Side chain replacements in a minibinder against a GCN5-related N-acetyltransferase

The target is a GCN5-related N-acetyltransferase from Campylobacterales.

Target sequence: MIYENAEIEDIPAITSLLNRSYRGESSRAGWTTEADLLSGKRIDETGLLQLLNDPDSLILIARSDETITATLHAHREADSVHFGLFAVEPTQQGNGIGKVLLSYAETEAHKRWGIDTAVMEVITHRTELIEYYERRGYRKTGEIIPFPESDLWEKQVDKLALVVMRKHLASV

Starting minibinder sequence: LKDRYPFYSAEEGRRQSLSFIEENPEVLKSPRGQRLRRAFDHFYDEGKEEFMNQALYALMDLANQ

The two are predicted to dock like this:
Amino acid sequence: MIYENAEIEDIPAITSLLNRSYRGESSRAGWTTEADLLSGKRIDETGLLQLLNDPDSLILIARSDETITATLHAHREADSVHFGLFAVEPTQQGNGIGKVLLSYAETEAHKRWGIDTAVMEVITHRTELIEYYERRGYRKTGEIIPFPESDLWEKQVDKLALVVMRKHLASV
Amino acid sequence: LKDRYPFYSAEEGRRQSLSFIEENPEVLKSPRGQRLRRAFDHFYDEGKEEFMNQALYALMDLANQ
């Protein structure tokens, strides 16, 4: 398994992985599915290219045998790094790939930007994912924010919100 | 990197990629070269000129390494 930065040629595979992992019937093979909460796409190729070209963003991937198995987006804020677009192939979940990729991303954010605070936003309905991040040292801040609007998706439930989670990153 | 290459239309980009690969066939011997070629074809088929150009630029840069 190689952990590295995404490049332009990786955009189609990363876009597909994100949509397979969060949306539609294929996502139901994994425990991170949002298929009952949201219809449509998690992201498109245009959105990913914008992130790839953003100097305050990194798209990180796990690759084995020419296959991208996991992806994560790290976005620099003034005093924190925000992690999102975090996906592991639904049929490969539970193999520790996500834990290693998240740890890699935390290390890269510290090395690249000198940041010691990581933040993520998790759909309130995704209790197992919240517990997953708690096991990785993240804690709920108590902040709740509305789920963003987009032309890419439609909400399937009346109220959809995000819990904010935060971790202090140790020196490596 | 944008400053080093012209922006090609889809048809010009296709012709440039074919000519480049013919003159530099070794670029497709690497795994990354093969991924870049597939990405170029995907973006060309989708009509995504900006993406197609970035894939082509990366392929040309790879050949110069």

All structures and binding outcomes here are computed predictions, and none has been measured.

The first variant puts F43H into helix 3 of the binder, and for binding to the target this is predicted to be strongly detrimental. In the parent, meaning the best design so far, F43 rests against target I8 and P12. With histidine there, the binder has no reliable modelled placement. This nonpolar patch probably suits a phenyl ring much better than a smaller, more polar imidazole.

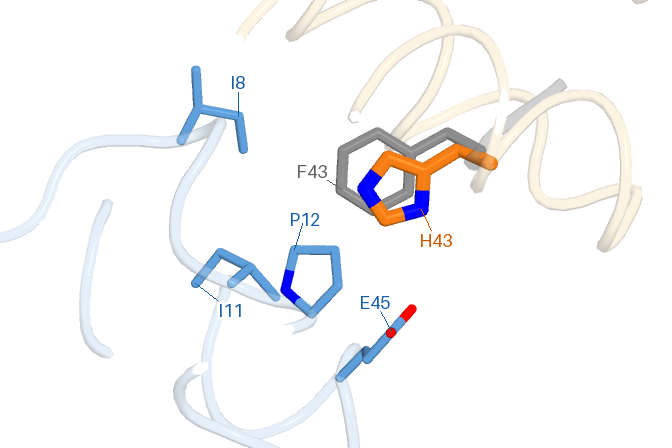
F43H near target I8, I11, P12 and E45, with the old side chain in gray, the new one in orange and target residues in blue. Only one of the repeated predictions is pictured each time, with dashes for its possible hydrogen bonds; the text follows the consensus of the predictions, so the two can differ.

In the H42K+F43W+F51L variant, predicted recognition of the target is about equal to the parent's. K42 stays against target P12 and trades histidine's hydrogen bond to target E45 for a salt bridge. W43 keeps target I8 and P12, reaches I11 and hydrogen bonds to E45. Where F51 covers target I11, E45, T46 and L49, L51 meets only L49. Binder R32 and R35 also gain contacts with acidic target residues. Gains and losses may cancel, but the replacements cannot be judged separately, and the parent stays.

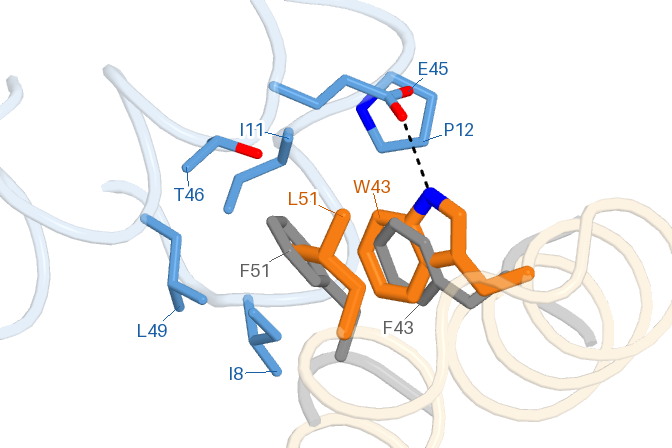
F43W and F51L with target I8, I11, P12, E45, T46 and L49.

Taken alone, the Q54Y variant may well bind as tightly as the parent, going by the prediction. Q54, in helix 4, lies against target I8, and tyrosine extends that contact to L49. The added surface brings no clear benefit in this background, so the parent is unchanged.

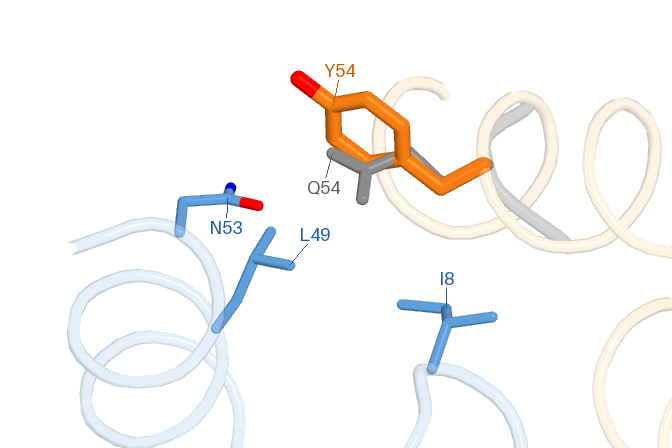
Q54Y with target I8, L49 and N53.

For binding to the target, R35I is expected to be very damaging. R35, in helix 3, lies along target E9 and R63 and forms a salt bridge with target E66. The isoleucine variant cannot be placed on the target with confidence. Although it removes a positive charge close to target R63, losing arginine's reach and its salt bridge seems to matter more.

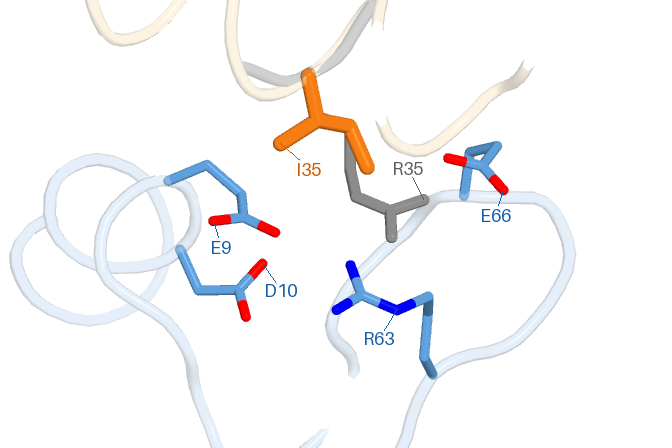
R35I, laid onto the parent's pose, with target E9, D10, R63 and E66.

In the E50R variant, modelled recognition is poorer than in the parent. E50, in helix 4, only grazes target L49, and arginine only grazes target N53. Such marginal contacts do not explain the cost of this charge reversal.

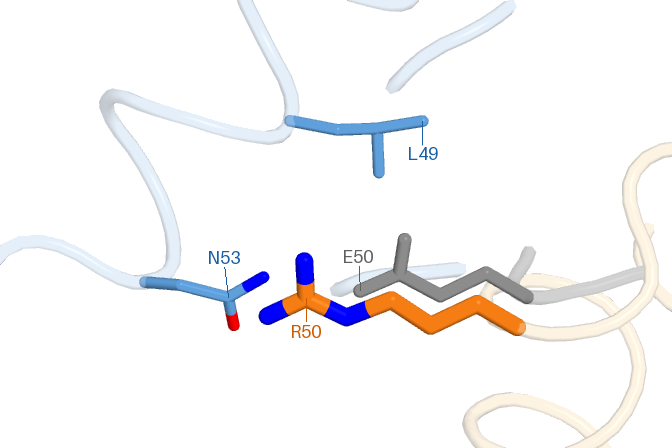
E50R with target L49 and N53.

On its own, F51L may well tighten binding, according to the prediction, and this variant becomes the parent. Leucine keeps helix 4 against target I11, E45 and L49 while giving up phenylalanine's contact with T46. A smaller aliphatic side chain may fit more comfortably between the target's isoleucine and leucine, so touching more residues is not necessarily better.

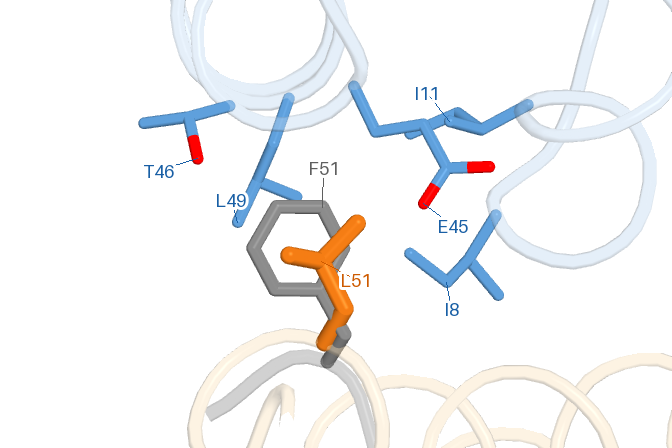
F51L with target I8, I11, E45, T46 and L49.

For binding to the target, R4K+L36I+Q54Y is computed to be beneficial, and all three replacements join F51L in the parent. Binder position 4, in a loop, makes no lasting target contact with either side chain. I36, in helix 3, sits against target E9 as leucine does. Q54 already reaches target I8 and L49 in this background, and tyrosine adds N53. That broader coverage is a plausible contributor, but Q54Y alone is neutral in the starting design, so no single replacement can take the credit.

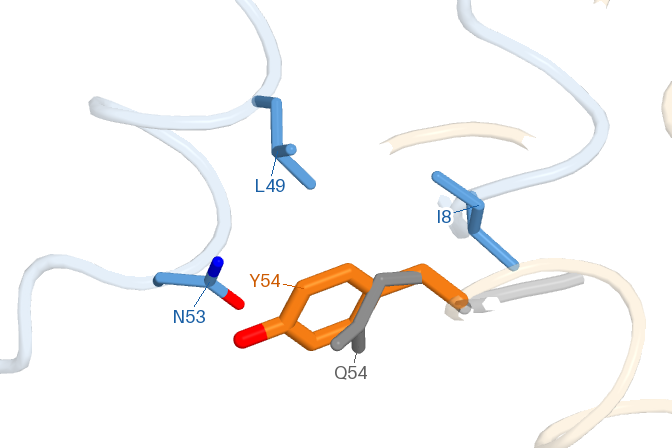
Q54Y with target I8, L49 and N53.

In the F7Y variant, predicted recognition roughly matches the parent's. Neither ring at this loop position engages the target steadily, so the added hydroxyl presumably has little to act on. It is not carried forward.

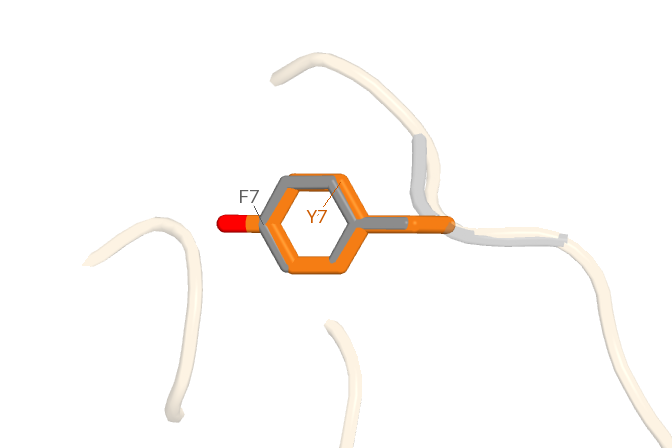
F7Y, with no target residue near enough to be drawn.

The A39K+F43N+Y54N variant is predicted to bind far less tightly than the parent, and no dependable bound arrangement emerges. In the parent, A39 sits against target E9, F43 covers target I8, I11, P12 and E45, and Y54 covers target I8, L49 and N53. The asparagines remove both rings around target I8, while lysine may be too bulky for alanine's place despite the nearby acid. Any of these could be responsible.

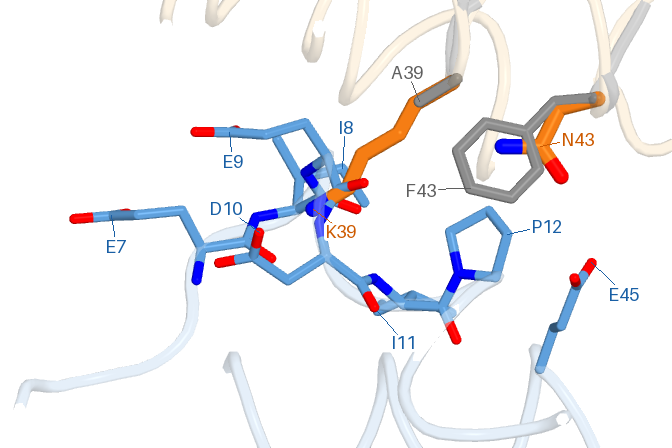
A39K and F43N, laid onto the parent's pose, with target E7, I8, E9, D10, I11, P12 and E45.

For modelled binding, I36N+H42Y+L51H is strongly detrimental, even though the contacts change little. N36 still meets target E9, and Y42 keeps target P12 and the hydrogen bond to E45. H51 keeps leucine's neighbours and adds a hydrogen bond to the backbone of target E45, while binder F43 loses touch with that residue. One possible reading is that polar groups at binder positions 36 and 51 pay more to shed water than the new bond returns.

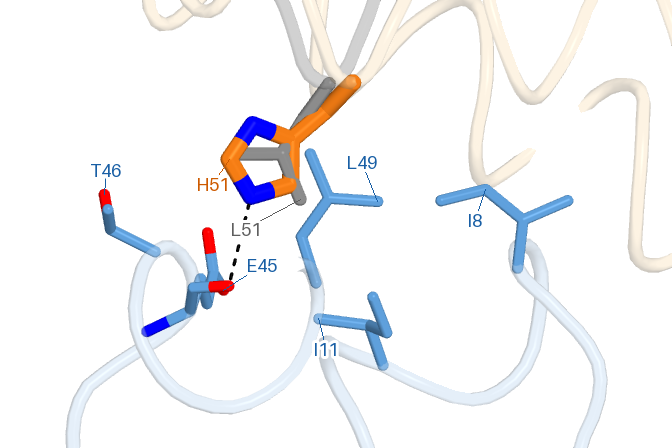
L51H with target I8, I11, E45, T46 and L49.

In the R35A+I36K+Y54F variant, recognition is expected to be poorer than in the parent. A35 still touches target E9 but loses R63 and the salt bridge to E66. K36 gains salt bridges to target E7 and E9, yet binder R32 loses its own hold on E9, which suggests that the two compete. F54 keeps target L49 and N53 but leaves I8, and binder H42 comes off target P12. The new charge pairs apparently fail to cover these combined losses.

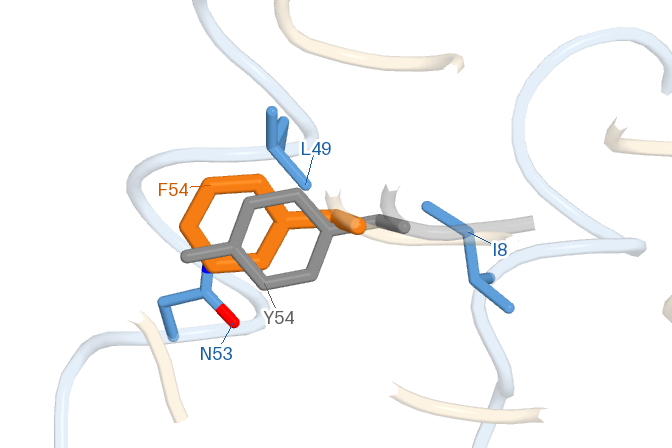
Y54F with target I8, L49 and N53.

Taken alone, R32T may well loosen binding, by the prediction. In the current parent, R32 extends from helix 3 to lie against target E7 and E9, forming salt bridges with both. Threonine is short and uncharged and merely brushes E9, which probably accounts for the decline.

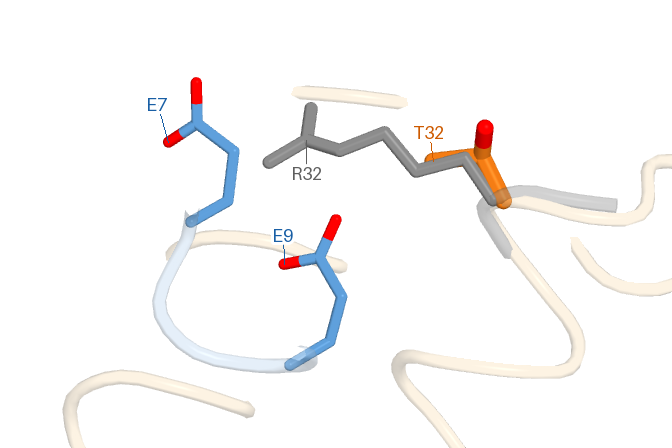
R32T with target E7 and E9.

For binding to the target, P31K+A39G+F43Y is predicted to be detrimental. K31 makes fuller contact with target E66 than proline does, and binder R35 also settles against E66. G39 loses alanine's contact with target E9 and may make helix 3 less stable. Y43 keeps target I8 and P12 and hydrogen bonds to the I8 backbone, but gives up I11 and E45. Lost packing may outweigh the gains, though each replacement's share is unknown.

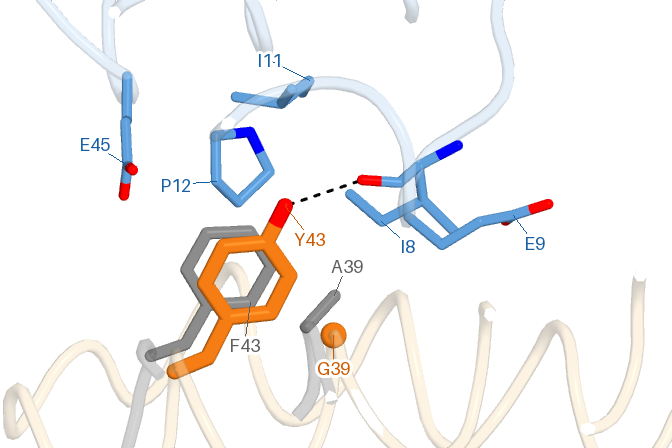
F43Y and A39G with target I8, E9, I11, P12 and E45.

In the R35Q variant, computed recognition is far poorer than in the parent. Glutamine stays against target E9 but loses the contact with R63 and the salt bridge to E66. Polarity alone seems insufficient here without arginine's charge and length.

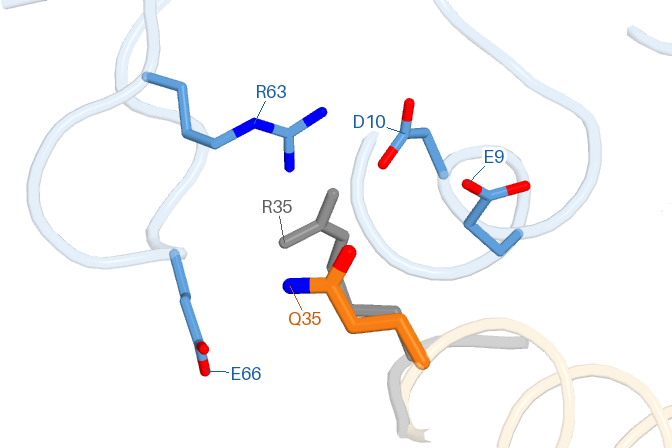
R35Q with target E9, D10, R63 and E66.

By itself, the R32N variant is expected to bind much less tightly than the parent. Arginine's salt bridges to target E7 and E9 disappear, and asparagine finds no consistent contact. As with threonine, the likely problem is a short neutral side chain facing an acidic patch, and here even the light touch on E9 is gone.

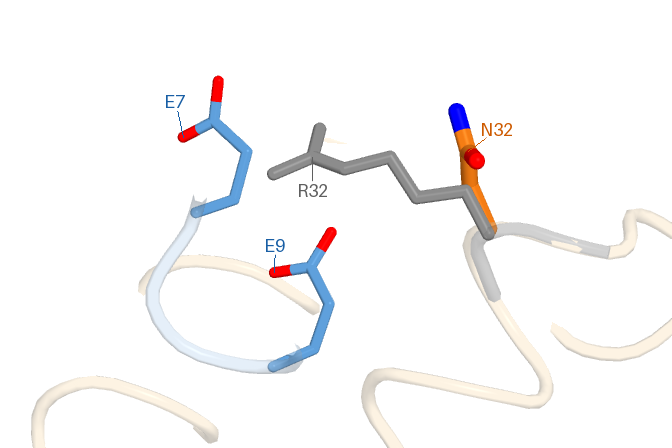
R32N with target E7 and E9.

For predicted binding, I21L is about neutral, and the parent stays. This helix 1 position has no persistent target contact before or after. Binder R35 gains packing against target E66 and binder F43 loses it against target E45, with no evident net effect.

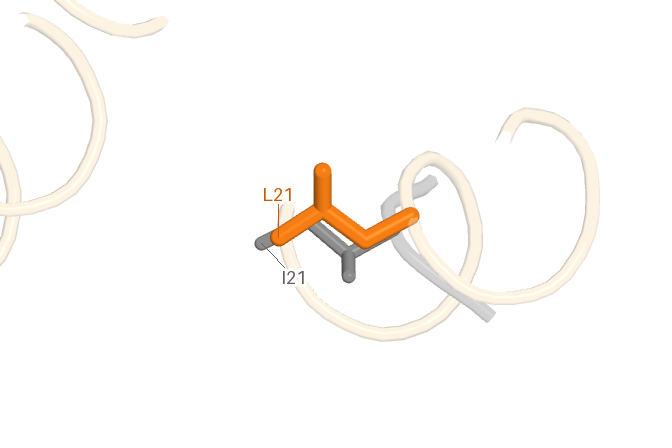
I21L, with no target residue near enough to be drawn.

In the R35W variant, modelled recognition is much poorer than in the parent, and the binder's position on the target becomes uncertain. Tryptophan is large, but it cannot reproduce arginine's salt bridge to target E66, and its rigid ring probably fits badly beside the charged target residues E9 and R63.

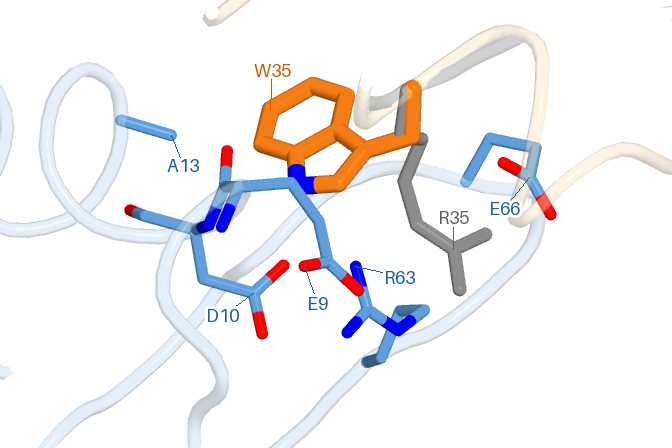
R35W, laid onto the parent's pose, with target E9, D10, A13, R63 and E66.

The R35K+F43Y+Y54W variant may well bind far less tightly than the parent, as modelled. K35 touches target E9 and E66 but lacks the salt bridge, while its charge remains close to target R63. Y43 again gains a hydrogen bond to the backbone of target I8 and loses I11 and E45. W54 keeps the same target neighbours as tyrosine. The contacts hint that lysine is a poor substitute for arginine, but this variant does not isolate it.

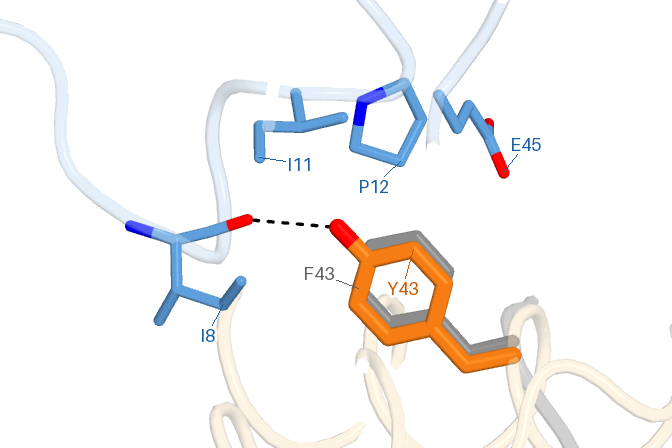
F43Y with target I8, I11, P12 and E45.

The best design overall carries R4K+L36I+F51L+Q54Y. It is predicted to bind far better than the starting design, and its interface is modelled with confidence.

Final sequence: LKDKYPFYSAEEGRRQSLSFIEENPEVLKSPRGQRIRRAFDHFYDEGKEELMNYALYALMDLANQ

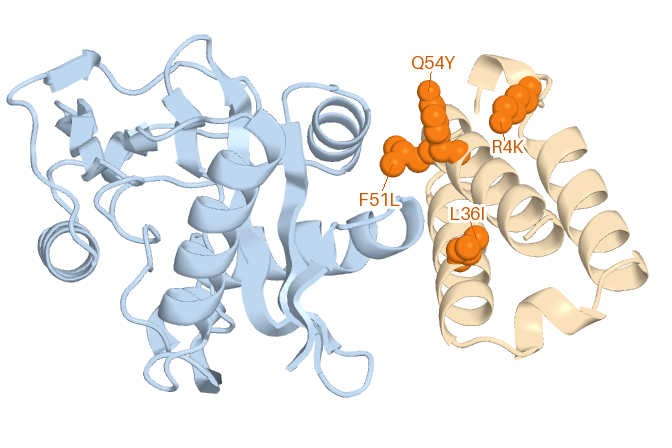
The whole final complex, with the target in pale blue, the binder in pale orange and the side chains that differ from the start as orange spheres.

The predictions favor a binder that meets the target's acidic patch with arginines on helix 3: R32 for target E7 and E9, and R35 for target E66. Every single replacement tried at either position weakens predicted binding. Beside them, the nonpolar binder residues I36 and A39 lie against target E9, though neither position is tested alone.

For the target's hydrophobic surface, the predictions favor phenylalanine at binder position 43, over target I8, I11 and P12, and leucine at position 51, against target I11 and L49. Binder Y54 spans target I8, L49 and N53, with a benefit seen only in combination. Binder H42 and K48 supply a hydrogen bond and a salt bridge to target E45, and binder position 50 does better as glutamate than as arginine.

The predictions argue against removing either arginine or putting smaller polar side chains over the hydrophobic patch. They also give no support to trading existing contacts for a new hydrogen bond or salt bridge, and conservative single replacements away from the interface make little difference.